Designing a nanobody against a bacterial TRASH domain-containing protein

The target, a bacterial TRASH domain-containing protein: MLKLIFLVGILYAFFKVWKFMKQIGGSVNRGLSEMENRQVDDIMIQDPVCKIYFPRREGFHLNDNGNNLYFCSKECRSRYLMDKNNV

The starting nanobody, numbered sequentially along its chain: QVQLQESGGGLVQAGGSLRLSCAASGQTSSINSMGWFRQAPGKEREFVALIDLRDGRRYYADSVQGRFTISRDNAETTVYLQMNSLKPEDTAVYYCAATPSPSGHIREGDLYWGQGTQVTVSS

Co-folded model of the target and the binder:
Amino acid sequence: MLKLIFLVGILYAFFKVWKFMKQIGGSVNRGLSEMENRQVDDIMIQDPVCKIYFPRREGFHLNDNGNNLYFCSKECRSRYLMDKNNV
Amino acid sequence: QVQLQESGGGLVQAGGSLRLSCAASGQTSSINSMGWFRQAPGKEREFVALIDLRDGRRYYADSVQGRFTISRDNAETTVYLQMNSLKPEDTAVYYCAATPSPSGHIREGDLYWGQGTQVTVSS
């Protein structure tokens, strides 16, 4: 009698844990997939001065009157600003 | 030398999908990255996507991010461009490109080019 109750309790607990792990496993996999996609995939963009293609996250940003420009180096960004001002 | 052969172009309705393939041949051991550029009539050729064959990093133009996926065949020097949710603005000749340079700083003059394949997206 007591051993049967103990066995049923263990099986119920195992089933609850398994069901809970299945729920968590699905959610974790979805979350990890989204994080992995963001980390693996990058934006590549062209420097408007030297015309090199490079990762945007490594670029030097400039907001030119609402236009978001990115440069491969501070030198290229400075050259762009000098050219724009010296029409 | 490296030769690139594109395939998979064609006509598709807006919202549809196409998959482009590019197979490299020749001295393919020198290739570190492969990808895609496109040129619409009367416009400059623009970057679309690139995959670094050494570390598997994938790069996209902002205009195609989330719609296009670049991938590779591990057994061959072949890359694919899966194009989903196509728009009429995606109409262009798509060029496969390969470079000995690692990802990070790509000069257009250092690229090997394919012949191009036409992709037309009708409204």
């Amino acid at each position: 009698m007591l051993k049967l109750i103990f066995l049923v309790g263990i099986l119920y607990a195992f089933f609850k844990v398994w069901k809970f792990m299945k729920q968590i496993g699905g959610s974790v996999n979805r979350g990890l997939s989204e994080m992995e996609n963001r980390q693996v995939d990058d934006i590549m963009i062209q420097d408007p001065v030297c015309k090199i293609y490079f990762p945007r996250r490594e670029g030097f940003h400039l907001n030119d009157n609402g236009n978001n420009l990115y440069f491969c180096s501070k030198e290229c960004r400075s050259r762009y600003l000098m050219d724009k001002n010296n029409v | 030398q490296v030769q690139l052969q594109e395939s998979g172009g064609g006509l598709v309705q807006a919202g549809g999908s196409l998959r482009l393939s590019c197979a490299a041949s020749g001295q393919t051991s020198s290739i570190n990255s492969m990808g895609w550029f496109r040129q619409a009539p009367g416009k400059e050729r623009e970057f679309v996507a690139l995959i670094d064959l050494r570390d598997g990093r994938r790069y996209y133009a902002d205009s195609v991010q989330g719609r296009f996926t670049i991938s590779r065949d591990n057994a061959e020097t072949t890359v694919y461009l899966q194009m989903n949710s196509l728009k009429p603005e995606d109409t262009a000749v798509y060029y496969c490109a390969a470079t000995p340079s690692p990802s990070g700083h790509i000069r257009e003059g250092d690229l090997y080019w394919g012949q191009g394949t036409q992709v037309t997206v009708s409204s």

Structures and outcomes alike were computed rather than measured, with every effect drawn from a comparison of predicted interfaces.

1. Consider G109E, in the binder's CDR3. Relative to the starting design, predicted affinity was neither raised nor lowered. Neither glycine nor glutamate kept a steady contact with the target, so the new charge apparently had nothing to act on. The starting design remained the current lead.

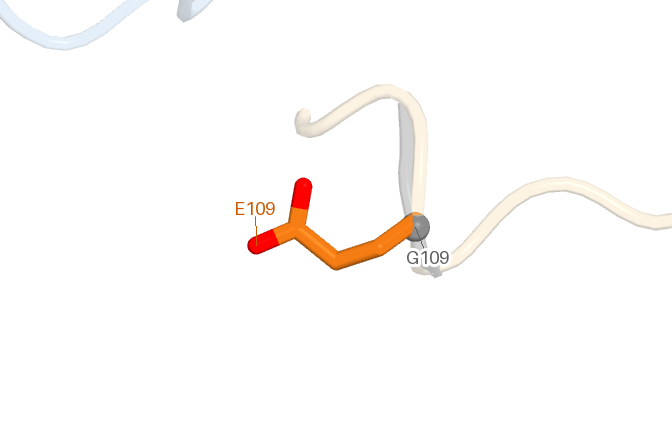
G109E, with no target residue near enough to draw; close-ups show old side chains in gray, new ones in orange and target residues in blue. These views use one predicted model apiece and draw its polar contacts as dashes; a bond that most other predictions lack is treated as absent in the text.

2. R58E+G104S+I106Y rendered the binder less potent at binding the target, as modelled. In CDR2, R58 had formed a salt bridge with target D41 and a backbone hydrogen bond with D42. In CDR3, G104 had grazed target Y53, F54 and P55, while I106 paired its backbone with Y53. Glutamate beside two aspartates may have been repelled, but the variant could not be placed reliably, leaving the cause uncertain.

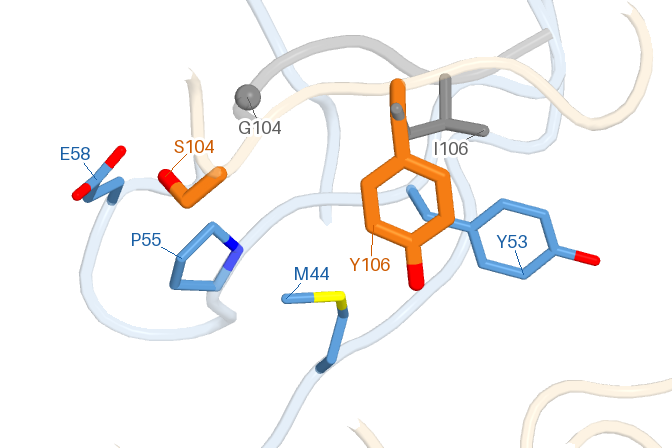
G104S+I106Y with target M44, Y53, P55 and E58.

3. Under R58H+I106F, predicted binding was essentially unaffected. H58 gave up the salt bridge and only brushed target Q39, V40 and D42, and binder Y60 lost contact with D41. F106 kept the backbone bond to target Y53 and added packing against M44 and Y53. Either these changes cancelled or neither mattered much.

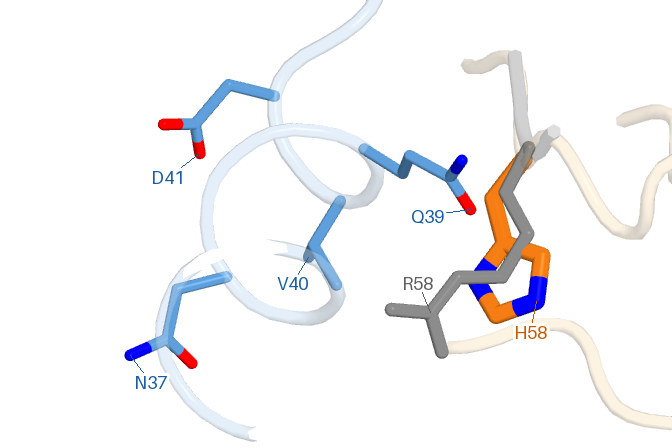
R58H with target N37, Q39, V40 and D41.

4. Consider I106F alone. Against the current lead, computed affinity hardly moved. The ring again lay against target M44 and Y53, while binder L50 lost its contact with M44, perhaps one hydrophobic contact traded for another. Since the outcome was similar with or without R58H, the salt bridge to target D41 seemed dispensable.

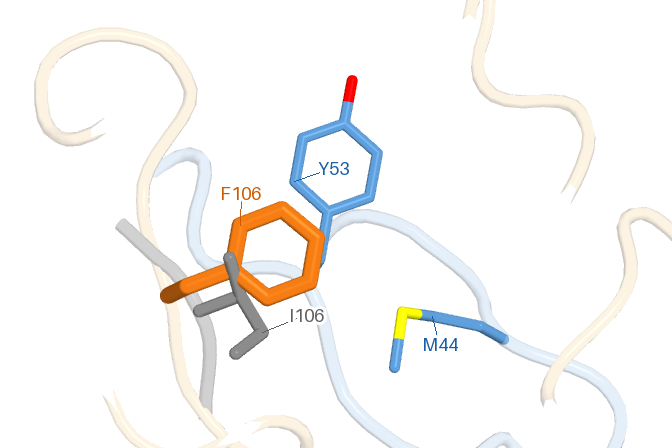
I106F with target M44 and Y53.

5. R58K+Y59S+I106N made the binder a far weaker predicted partner, with no dependable binding position. Lysine preserved the charge at 58, but serine removed a ring that had rested on target D42, M44 and P55, and asparagine put a polar group near M44 and Y53. Losing hydrophobic surface was a plausible cause, though no replacement was isolated.

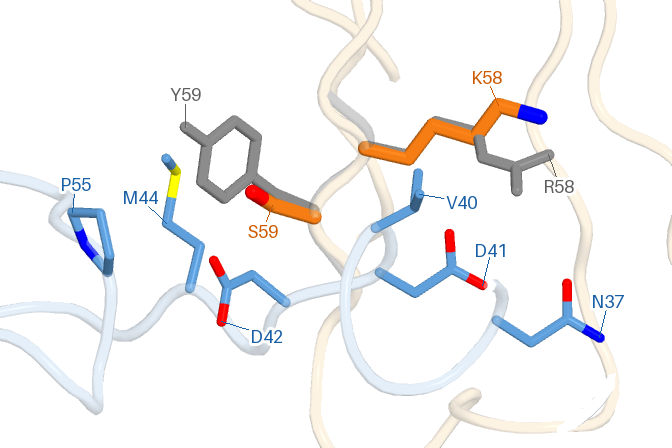
Y59S+R58K, laid onto the earlier design's pose, with target D41, D42, M44 and P55.

6. Under D52Y+R57E+G104R, predicted binding was better. Binder R57 had sat close to the target's own R57, and glutamate removed that pairing of like charges without making a steady contact itself. Y52 lightly touched target M44, where aspartate had made no lasting contact. R104 packed against target P55, which glycine had only skimmed. Nearby, binder H105 gained target F54 and I106 gained M44. Less repulsion and fuller packing could both have helped, and all three replacements entered the new current lead.

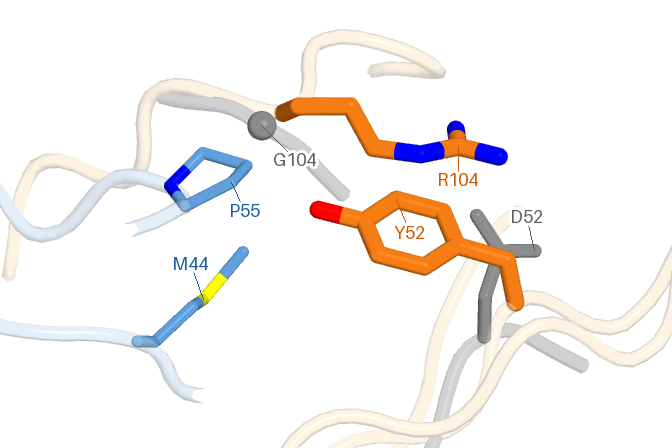
G104R+D52Y with target M44 and P55.

7. Consider L50F+Y52V+I106V. Relative to the current lead, expected affinity was lowered. Position 50 had no steady target contact before or after, and V106 retained both the packing on target M44 and the backbone bond to Y53. V52 lost the tyrosine's light touch on M44, a small change that did not fully explain the decline.

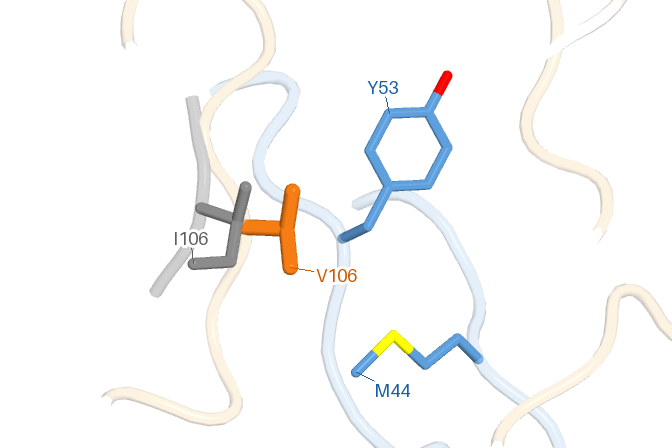
I106V with target M44 and Y53.

8. Y52L+R58T+I106V rendered the binder less potent in the prediction. Both L52 and V106 fell out of contact with target M44. Position 58, already marginal in the current lead, now only brushed target D42. Binder D62 lost its salt bridge to target R56, while R104 gained one to target E58 but also approached target R57. Thinner coverage of M44 may have contributed.

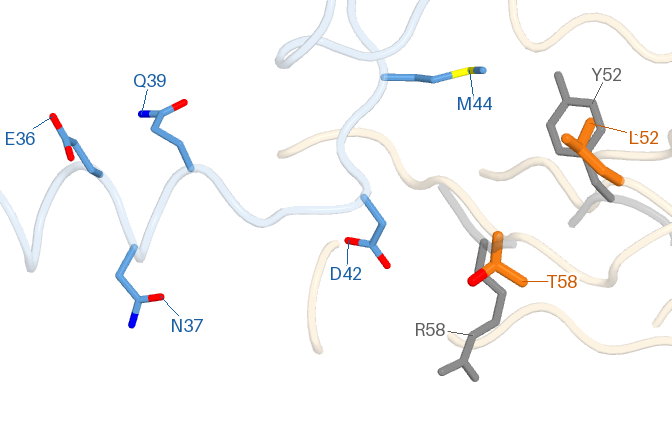
R58T+Y52L with target Q39, D42 and M44 among the residues drawn.

9. Under E108Q, modelled binding stayed about the same. Glutamate had scarcely reached target Y53, whereas the neutral glutamine packed against it. That extra contact brought no clear benefit, and the current lead stood.

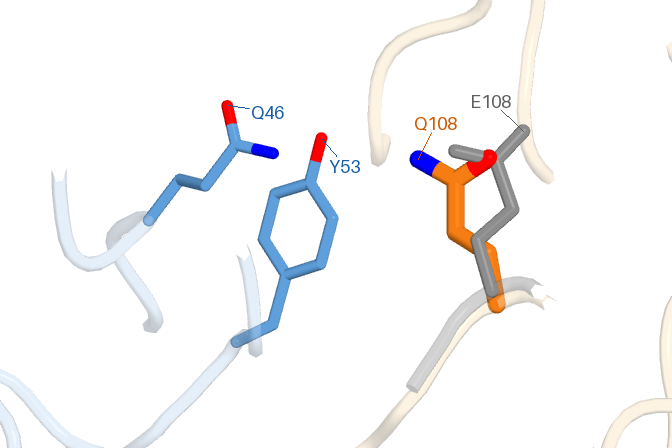
E108Q with target Q46 and Y53.

10. Consider L50Y, in CDR2. Predicted affinity neither rose nor fell. Like the leucine in the current lead, tyrosine made no steady contact with the target, so the larger ring was accommodated without adding to the interface.

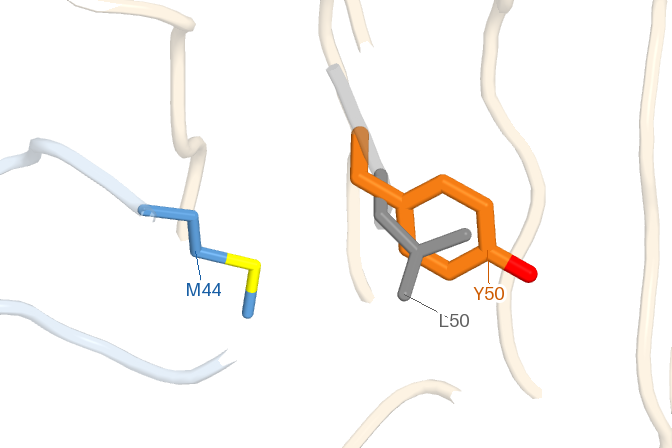
L50Y with target M44.

11. S101P+R104G+H105M left the binder much less potent by prediction, and its placement became uncertain. S101 had made no steady contact, but R104 had lain against target P55, and H105 against I52 and F54. Proline restricts a backbone while glycine loosens it, so the variant may have reshaped CDR3 as well as changing two contacting side chains.

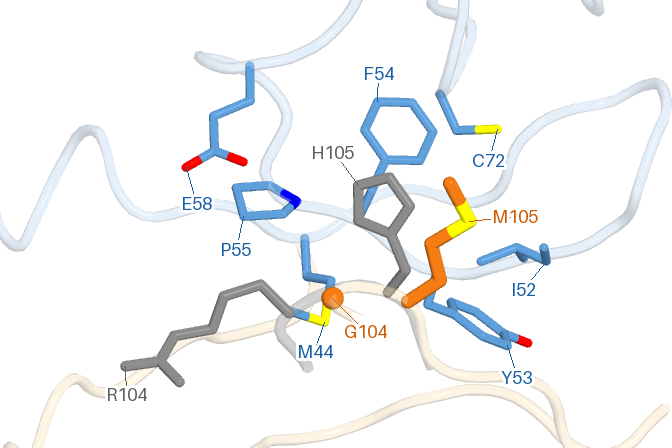
H105M+R104G with target I52, F54, P55 and E58 among the residues drawn.

12. Under Y52F+I106D+R107T, computed binding was far worse, and no trustworthy arrangement emerged. Y52 had grazed target M44, R107 had packed against I52, and I106 had covered M44 while bonding to the Y53 backbone. Burying aspartate against a methionine would be costly, which made I106D a reasonable suspect, though its effect could not be separated from the others.

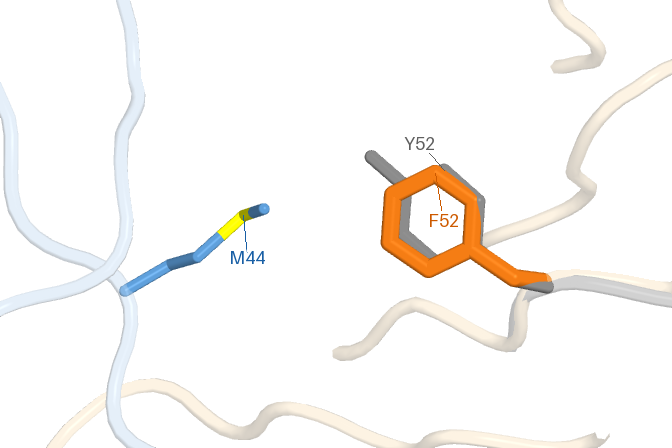
Y52F, laid onto the earlier design's pose, with target M44.

13. Consider Y59W+E108Q. Relative to the current lead, predicted affinity was raised. Tryptophan kept the tyrosine's contacts with target D42, M44 and P55 and extended to I43 and R57, while Q108 again met target Y53. In the framework, F47 gained a hydrogen bond to target Y53 involving the backbone, Y60 packed against D42, and D62 against I43. Because E108Q alone had changed little, the broader ring probably supplied the gain, although the two could have cooperated. Both were carried forward.

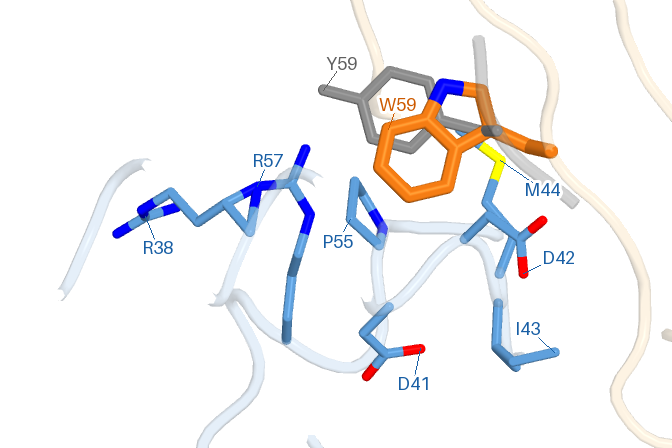
Y59W with target D42, I43, M44, P55 and R57.

14. Y52L+R104N rendered the binder less potent, as computed. In the current lead, R104 formed a salt bridge with target E58, despite lying near target R57. Asparagine still packed against P55 but offered E58 only a neutral hydrogen bond. Binder L52 and I106 lost target M44, although L50 regained it; W59 lost target I43, and F47 its bond to Y53. Weaker charge pairing and looser packing could each have contributed.

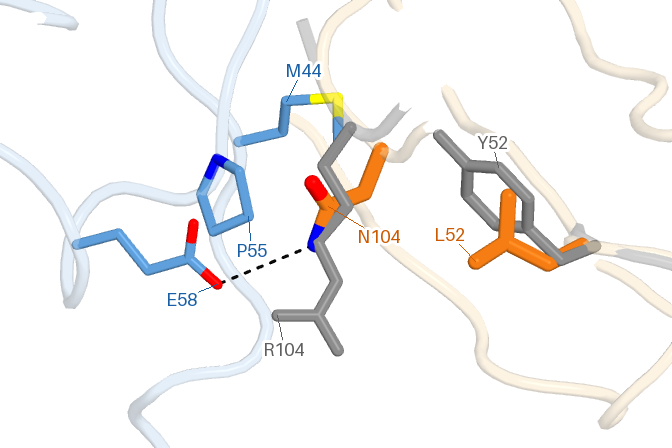
R104N+Y52L, with the old binder laid onto the new pose, beside target M44, P55 and E58.

15. Under G109E, now applied to the current lead, predicted binding was again unaffected. Position 109 still made no steady target contact with either residue, and glycine was retained.

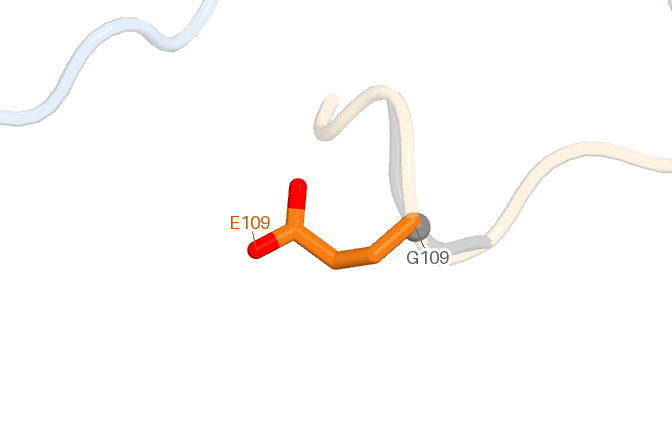
G109E, with no target residue close enough to be drawn.

16. Consider L50W. Against the current lead, expected affinity was raised. The contacts did not explain this: neither residue steadily touched the target, binder F47 lost its hydrogen bond to target Y53, and W59 lost target I43. Tryptophan might have braced neighboring binder side chains, but that was conjecture. This variant became the current lead.

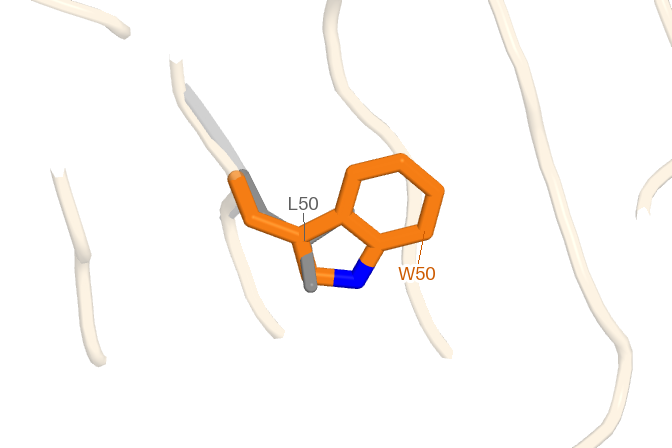
L50W, with the old binder laid onto the new pose and no target residue near enough to draw.

17. W59Y+R104G+H105M made the binder far less potent in the model. Y59 kept target D42, M44 and P55 but exchanged packing on target R57 for a hydrogen bond. G104 lost the salt bridge to target E58 and merely skimmed M44, Y53 and P55. M105 held target I52 but traded F54 for C72. R104G+H105M had also featured in the steep decline of variant 11, suggesting that this stretch of CDR3 mattered.

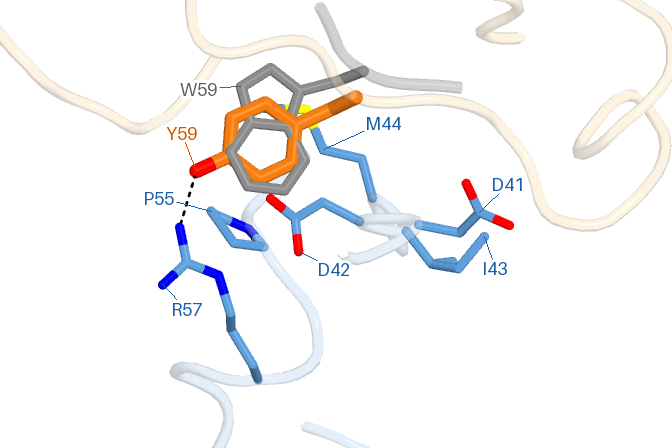
W59Y with target D42, I43, M44, P55 and R57.

The best design was variant 16, carrying L50W+D52Y+R57E+Y59W+G104R+E108Q. It had a confidently modelled interface and was predicted to bind far better than the start.

Its sequence: QVQLQESGGGLVQAGGSLRLSCAASGQTSSINSMGWFRQAPGKEREFVAWIYLRDGERWYADSVQGRFTISRDNAETTVYLQMNSLKPEDTAVYYCAATPSPSRHIRQGDLYWGQGTQVTVSS

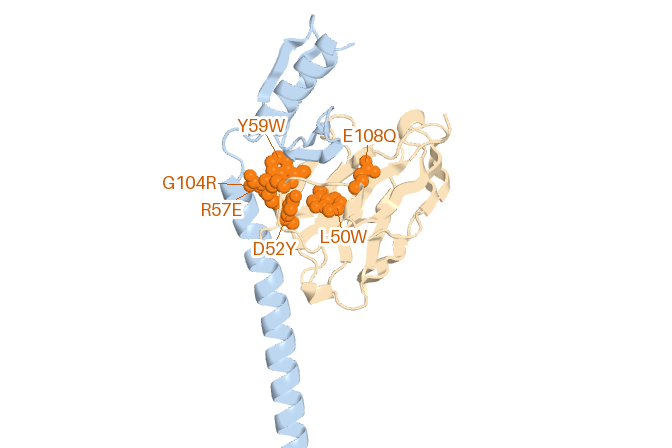
The final complex, with the target pale blue, the binder pale orange and side chains that differ from the start as orange spheres.

The predictions favor a binder that covers the target's M44 and its strand from I52 to P55 while pairing backbones at the edges. In the best design, binder Y60 hydrogen-bonded to the backbone of target D42 and M44, and I106 to that of Y53. Framework F37 and F47 packed against target Y53, with F47 also on M44, while D62 and Q65 met target I43.

Among side chains, the predictions favor a broad aromatic at binder 59, with tryptophan spanning target D42, M44, P55 and R57, and a hydrophobic isoleucine or phenylalanine at 106. They favor arginine at 104, reaching target P55 and E58, along with H105 against target I52 and F54, and R107 against I52. Tryptophan at binder 50 helped without a steady contact. Tyrosine at 52 and glutamate at 57 belonged to an improved combination, whereas the replacements made alone at 108 and 109 changed little.

The modelled results argue against small polar or charged residues at binder 59 and 106, shrinking 52 or 104, and perhaps a positive charge at 57 facing the target's R57. These warnings all rest on combined replacements, so they apply less certainly to any single position.